# Mutating a nanobody against pilus assembly protein CpaE

The target is pilus assembly protein CpaE, possibly a single domain of it: MISVELATALRAAGLVWHPQSGDRFVLTRGTFDGEVFTLSDMVVQAHEAASGAVLAFNGTTEWALDSTSADDALWLPREDQLRELLGGAFRTLIRQDERYVVRTALPGAPATEHGAADPAQAYGAALLELIRRATD

The starting nanobody (VHH), numbered sequentially along the chain: QLQLVESGGGLVQAGGSLRLSCTASGSSSAMGWFRQGPGKEREFVAYIDFSTGYQYYADSVKGRFTISRDNAKNTLYLQMNSLKSEDTAVYYCAAASGGISFFNVWGKGTRVTVSS

This is the structural model for those sequences.
């Protein structure tokens, strides 16, 4: 899973979150320090009847986002979402010993590589570079 | 293609208010504000995802700044209240054009200076 630091850097670089069920996020304020939540349709309906957050559901923590609570949320894209965001720039994921190396290439540019112990971190680092290059 | 024009920047005393405007020449899936203070990296301020209507704020501006949109005028606003000297920066409007998941169109910026 990508780190909060990398997710913060991605947002600062211009990554946009369009929330959907199954998305993972952290809350940047309050007492939920570092805990990862999952966006859920079912939790949204339950929360409309009560004021407050639903914290847990069968061993996972699920939240309903509404207009009031969305301003505290930082998206943690999943590995599959990060790969999809790289799109046509994605080339390979290779495991080398205890690391994963993501290779990306834009048309007319040299390929670049980003390695990490977690494949989501490697994808996220590659995406960060891609976004930064697109904004010059 | 999509053009963004910011306005409303200026000089204001600490504790004061300003409203920034950003007029877009076309549609986008999200719009927001970023800023760059003297000698600092560009940082996120606030944005709206138009598909959900959800608004996102940096912790440093929460409760003081309000982002809003006038769909009829294709205009994004940033209402800045209780301004502090650390809010001094060039403020950039940004848009995610073409339904992509990152801001790919940027304005030229409007300067905000907060004096003590």
């Amino acid at each position: 899973m990508i780190s909060v630091e990398l997710a913060t850097a991605l947002r600062a670089a211009g990554l946009v979150w369009h929330p959907q069920s199954g998305d993972r996020f952290v809350l940047t304020r309050g007492t939920f320090d570092g805990e990862v939540f999952t966006l859920s349709d079912m939790v949204v309906q339950a929360h409309e009847a009560a004021s407050g957050a639903v914290l847990a559901f069968n061993g996972t923590t699920e939240w309903a986002l509404d207009s009031t609570s969305a301003d505290d949320a930082l998206w943690l894209p999943r590995e599959d979402q990060l790969r999809e965001l790289l799109g046509g720039a994605f080339r390979t994921l290779i495991r080398q010993d205890e690391r994963y190396v993501v290779r990306t290439a834009l048309p007319g540019a040299p390929a670049t590589e980003h390695g990490a112990a977690d494949p989501a971190q490697a994808y996220g680092a590659a995406l960060l570079e891609l976004i930064r290059r697109a904004t010059d | 293609q999509l053009q963004l024009v910011e306005s409303g920047g200026g000089l204001v005393q600490a504790g004061g208010s300003l409203r920034l405007s950003c007029t877009a020449s076309g549609s986008s899936s999200a719009m927001g504000w970023f800023r760059q203070g003297p000698g600092k990296e560009r940082e996120f301020v606030a944005y709206i995802d138009f598909s959900t209507g959800y608004q996102y704020y940096a912790d440093s501006v929460k409760g003081r700044f309000t982002i809003s949109r006038d769909n009829a005028k294709n205009t994004l606003y940033l209402q800045m209240n209780s301004l502090k000297s650390e809010d001094t920066a060039v403020y950039y409007c940004a848009a995610a054009s073409g339904g992509i998941s990152f801001f790919n169109v940027w304005g030229k910026g409007t300067r905000v200076t907060v004096s003590s």

All structures here are predictions, and every change in binding is a computer's estimate from them, with nothing measured.

## 1. Y47F and D49S

The variant with Y47F and D49S comes out far behind the starting nanobody in the prediction. Originally, binder Tyr47 rests against target Val16 and hydrogen-bonds to the backbone of target Trp17, while binder Asp49 touches and hydrogen-bonds to target His18.

Phenylalanine lacks the hydroxyl, and serine is shorter than aspartate and uncharged, so both bonds may suffer. The variant gives no reliable complex in which to check this. The starting sequence remains the working design.

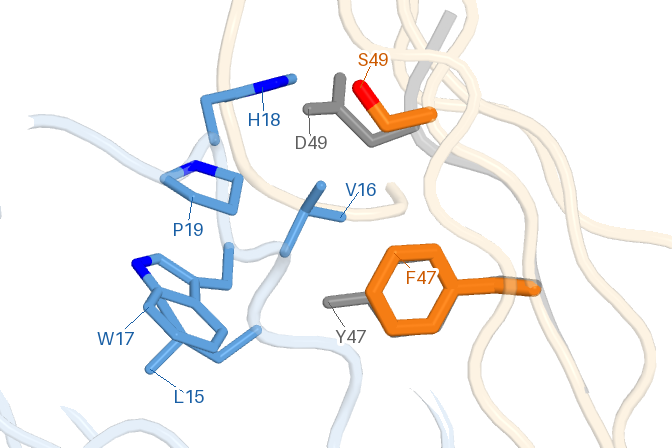
Y47F and D49S laid onto the earlier pose, with old side chains gray, new ones orange and target residues Leu15 through Pro19 blue. Throughout, dashed lines are the polar contacts of just the one model drawn; the text counts only contacts that most of the models share.

## 2. D49F and A96M

Pairing D49F with A96M has a strongly negative predicted effect, and neither is kept. Phenylalanine cannot replace the hydrogen bond from binder Asp49 to target His18. Binder Ala96 only grazes target Val16, and methionine may need more room than it has there. The nanobody is no longer placed with confidence, and either mutation could be responsible.

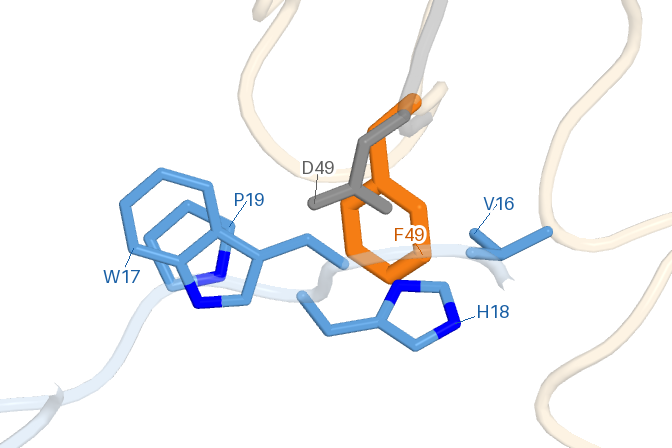
D49F overlaid on the earlier pose, beside target Val16, Trp17, His18 and Pro19.

## 3. S101R and F102Y

With S101R and F102Y, the prediction is about level with the working design. Binder residue 101 hydrogen-bonds to target Val16 backbone to backbone, and arginine preserves that link while reaching target His18 and Leu85. Binder Tyr102 keeps phenylalanine's contacts with target Ile131 and Ala134, both in a helix, and adds Leu130. The extra contacts bring no net advantage, and the mutations are left behind.

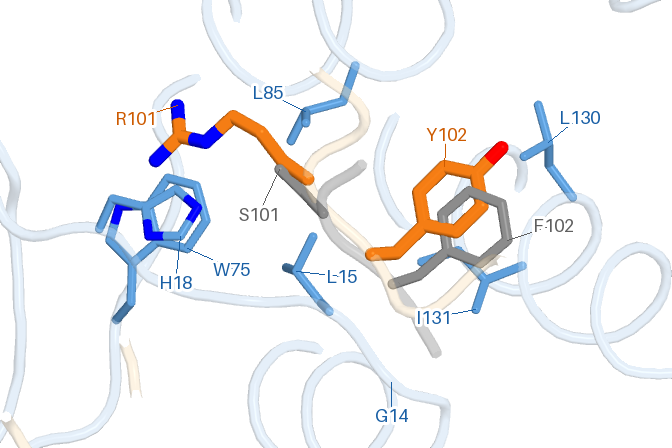
S101R and F102Y with target residues including His18, Leu85, Leu130 and Ile131.

## 4. A30M

On its own, A30M puts the variant far behind in the prediction. Binder Ala30 sets its methyl group against target Val16, whereas the methionine version has no dependable placement. The likely reading is that this spot is too tight for a long side chain, even a hydrophobic one. Alanine stays.

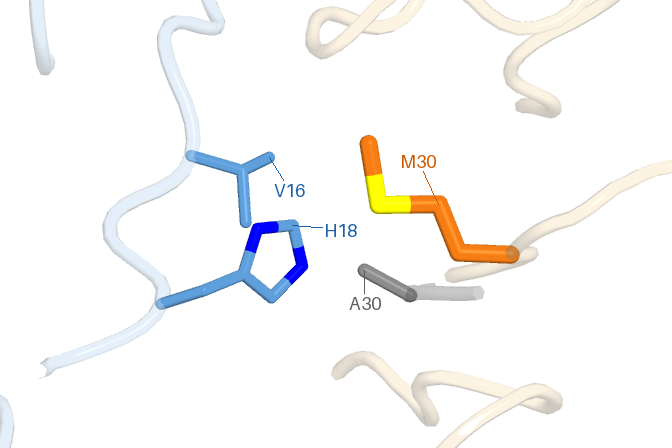
A30M next to target Val16 and His18.

## 5. A30Y and F102D

The predicted effect of A30Y with F102D is strongly negative. Tyrosine brings a large ring to where binder Ala30 meets target Val16. Aspartate puts a charge where binder Phe102 covers the nonpolar target residues Ile131 and Ala134. Crowding and lost hydrophobic contact are both plausible, but no trustworthy complex emerges and their shares cannot be separated. Both mutations are dropped.

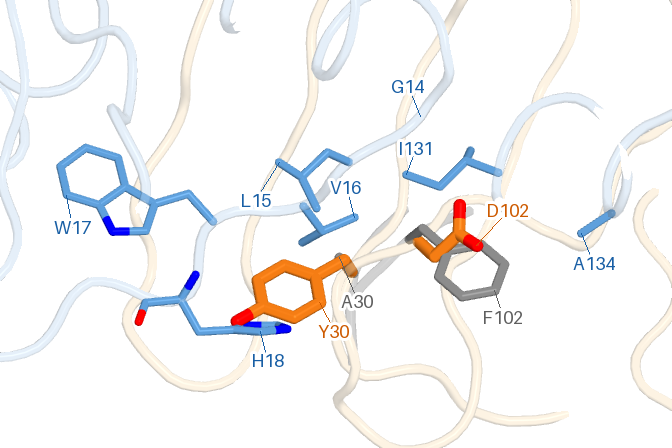
A30Y and F102D superimposed on the earlier pose, with target residues including Val16, Ile131 and Ala134.

## 6. D49E

The single mutation D49E comes out ahead in the prediction. Binder Glu49 retains aspartate's contact and hydrogen bond with target His18, and also reaches Pro19 in the same target loop. Elsewhere, binder Ile100 gains a backbone hydrogen bond with target His18, while binder Ala30 eases away from target Val16.

The extra methylene probably lets the same carboxylate chemistry fit this loop more comfortably. This variant becomes the working design.

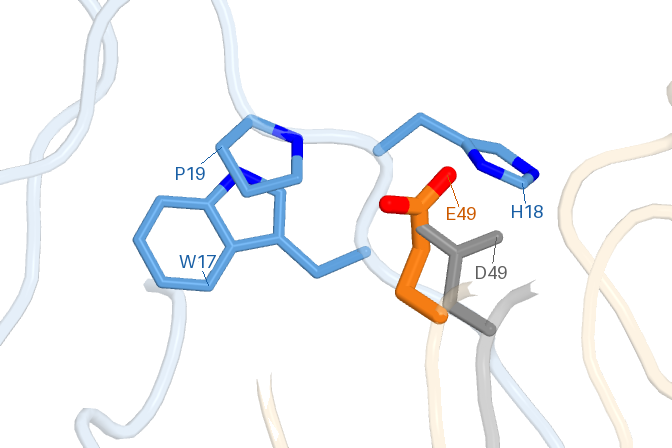
D49E alongside target Trp17, His18 and Pro19.

## 7. Y47I and E49L

Combining Y47I and E49L leaves the variant far behind in the prediction, so the working design stands. Neither aliphatic side chain can form the hydrogen bonds that binder Tyr47 and Glu49 make to the target's Trp17 backbone and His18. No convincing bound arrangement is found, which suggests that hydrophobic bulk is a poor substitute for polar partners along this loop.

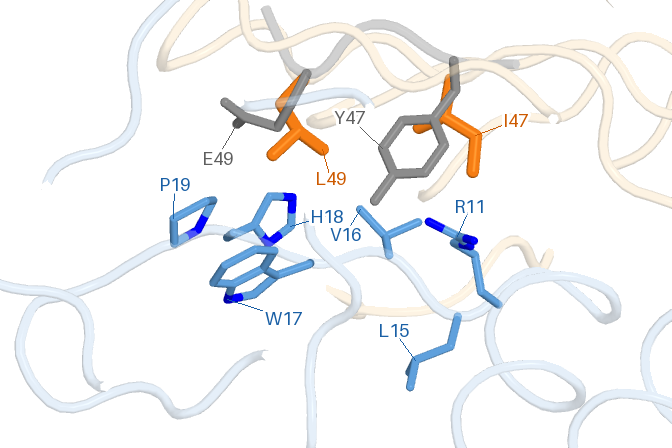
Y47I and E49L with target Arg11 and Leu15 through Pro19.

## 8. Y56F and I100R

Together, Y56F and I100R have a positive predicted effect, and both enter the working design. Binder Phe56 lies against target Trp17 as tyrosine does, so that contact needs no hydroxyl. Binder Arg100 only brushes target His18, giving up the backbone hydrogen bond seen with isoleucine. Contacts from binder Phe44 to target Ala12 and from binder Thr52 to target Pro19 also fade.

These losses do not explain the improvement, and neither mutation can be credited alone.

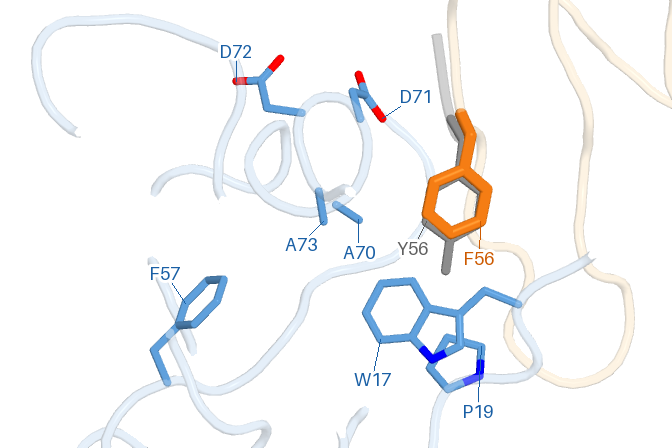
Y56F among target residues including Trp17, Pro19 and Ala70 through Ala73.

## 9. A30M

Applied to the updated working design, A30M again has a strongly negative predicted effect and is discarded. Binder Ala30 now makes only glancing contact with target Val16, yet methionine still leaves the complex uncertain. A residue that contributes little contact can apparently still matter by being small.

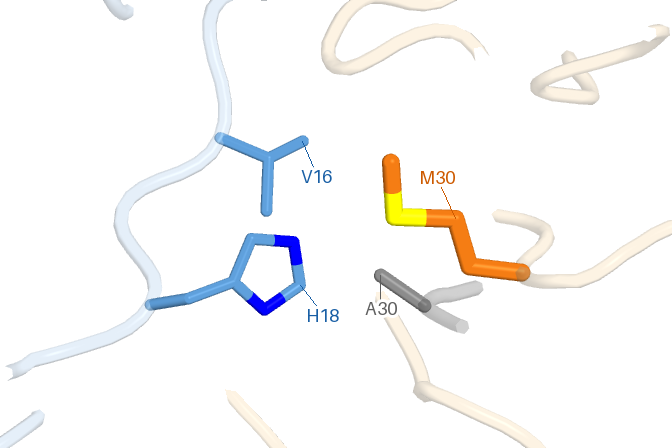
A30M in the updated nanobody, near target Val16 and His18.

## 10. S29Y and Y47T

The variant carrying S29Y and Y47T falls far behind in the prediction and is set aside. Binder residue 29 hardly reaches target His18 as either serine or tyrosine. Binder Thr47 has no consistent contact with the target, losing both tyrosine's contact with Val16 and its hydrogen bond to the Trp17 backbone. That makes Y47T the likelier cause, although it is not tested alone.

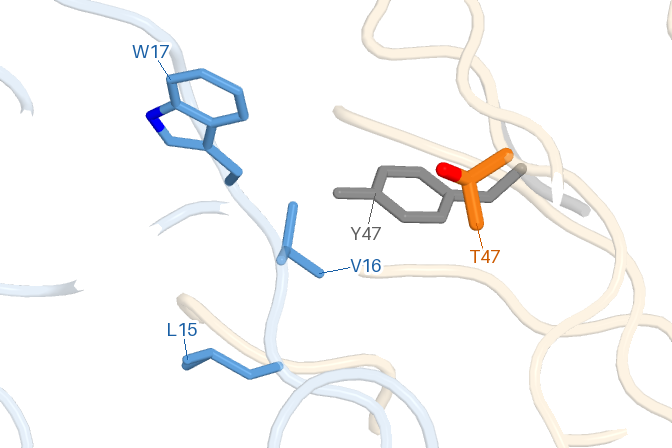
Y47T facing target Leu15, Val16 and Trp17.

## 11. F102S

For F102S alone, the predicted effect is large and negative. In the working design, binder Phe102 leans on target Ile131. Small, polar serine offers little to that hydrophobic side chain, and the variant cannot be positioned reliably. Since tyrosine is tolerated in variant 3, the ring looks like the important feature. Phenylalanine is retained.

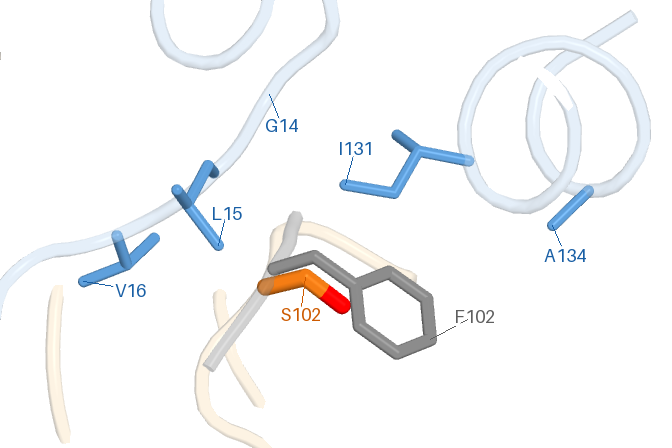
F102S laid over the earlier pose, with target Gly14 through Val16, Ile131 and Ala134.

## 12. Y54S and S101D

With Y54S and S101D, the variant comes out ahead in the prediction and takes over as the working design. Binder Tyr54 contacts target Pro19 and Ala70, whereas Ser54 meets target Trp63. Binder Asp101 keeps the backbone hydrogen bond with target Val16 and adds contact with target Leu85. Target Thr135 now touches binder Phe102 instead of binder Trp106, and binder Phe34 loses target Gly14.

The spread of changes suggests that the interface settles a little differently, with either mutation possibly responsible. Reaching Leu85 may not be enough, since Arg101 does so in variant 3 without a gain.

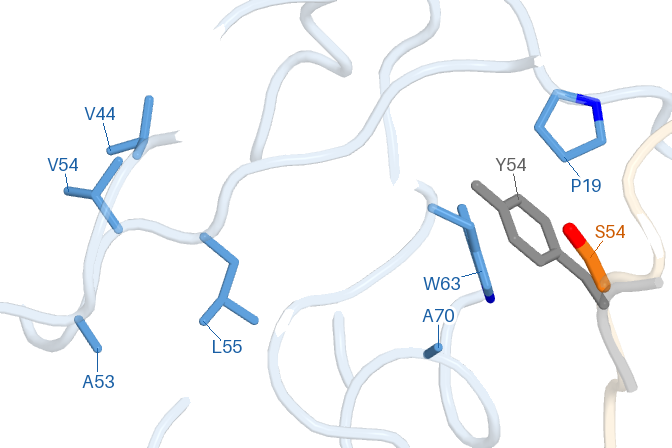
Y54S with target residues including Pro19, Trp63 and Ala70.

## 13. E49D and F56Y

Restoring two original residues through E49D and F56Y has a negative predicted effect. Binder Asp49 still hydrogen-bonds to target His18 but no longer reaches Pro19. Binder Tyr56 stays on target Trp17 while trading Trp63 for Ala73, and binder Phe102 loses target Thr135.

This agrees with the advantage of glutamate in variant 6, though the share due to residue 56 is unknown. The working design keeps Glu49 and Phe56.

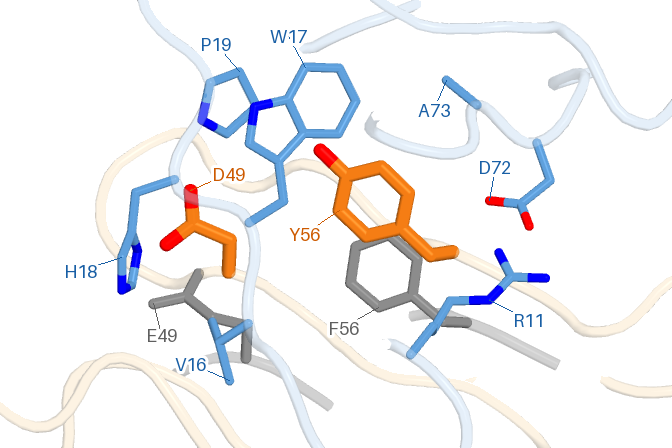
E49D and F56Y with target residues including Trp17, His18, Pro19 and Ala73.

## 14. T52V

The predicted effect of T52V is roughly neutral. Binder Thr52 just skims target Pro19, and valine, similar in shape but nonpolar, sits against it more fully. Binder Ser54 also gains target Pro19 and binder Phe34 regains target Gly14, but binder Asp59 loses its hydrogen bond to target Thr28. The gains and the loss may cancel, and threonine stays.

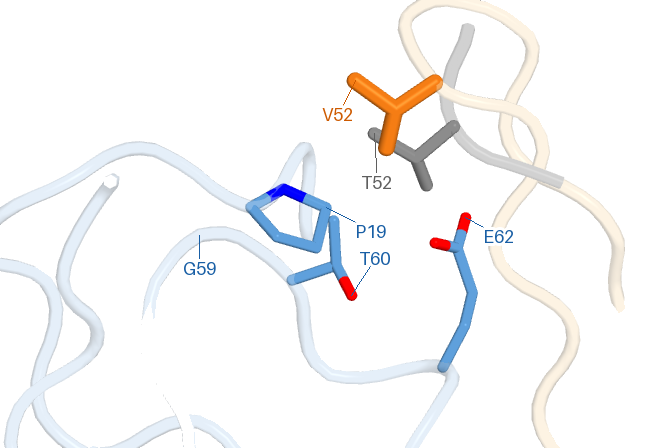
T52V near target Pro19, Gly59, Thr60 and Glu62.

## 15. Y47F and E49R

Introducing Y47F with E49R sends the variant far behind in the prediction. Phenylalanine removes the hydroxyl that binder Tyr47 offers to the backbone of target Trp17. Arginine replaces the carboxylate beside target His18 and Pro19 with a longer, positively charged group. Either could disturb recognition of the loop, but there is no credible complex to inspect. Neither is adopted.

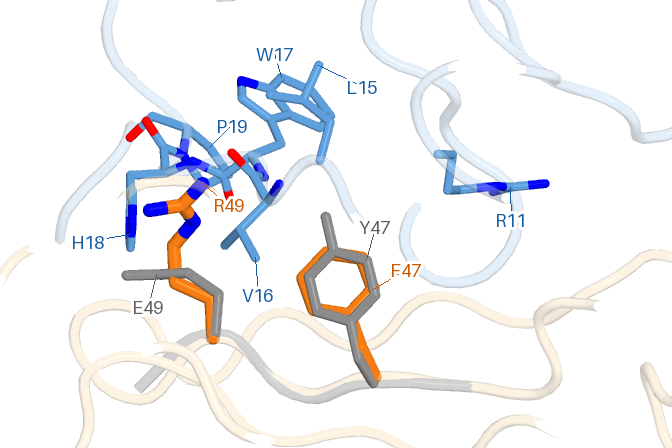
Y47F and E49R mapped onto the earlier pose, with target Arg11 and Leu15 through Pro19.

## The resulting design and what CpaE wants

The best design overall is variant 12, which carries D49E, Y54S, Y56F, I100R and S101D. It comes out far ahead of the starting nanobody in the prediction, with a confidently modelled interface.

Its sequence is: QLQLVESGGGLVQAGGSLRLSCTASGSSSAMGWFRQGPGKEREFVAYIEFSTGSQFYADSVKGRFTISRDNAKNTLYLQMNSLKSEDTAVYYCAAASGGRDFFNVWGKGTRVTVSS

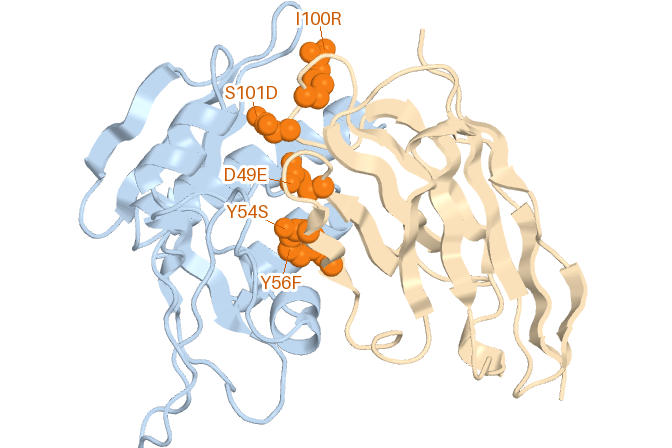
The whole final complex, with the target pale blue, the binder pale orange and side chains that differ from the start as orange spheres.

The predictions favor a binder that follows the target loop from Gly14 to Pro19 with hydrogen bonds and close packing. Binder Tyr47 supplies a ring for target Val16 and a hydroxyl for the Trp17 backbone. At binder position 49, glutamate is preferred, being long enough to engage both target His18 and Pro19. Binder Asp101 and Phe103 pair their backbones with target Val16 and Gly14, respectively, which may be why position 101 accepts quite different side chains.

Around that loop, the predictions favor an aromatic ring at binder position 102, against the target helix at Ile131, Ala134 and Thr135. The best design also sets binder Phe56 against target Trp17 and Trp63, with the small binder Ser54 sharing Trp63. Ser54, Phe56, Arg100 and Asp101 arrive in pairs, so their individual value remains open.

The clearest things to avoid are bulk at binder position 30 and a small polar residue at 102. Every variant that replaces Tyr47 or removes the acid at 49 also falls far behind in the prediction, though always with a second mutation present.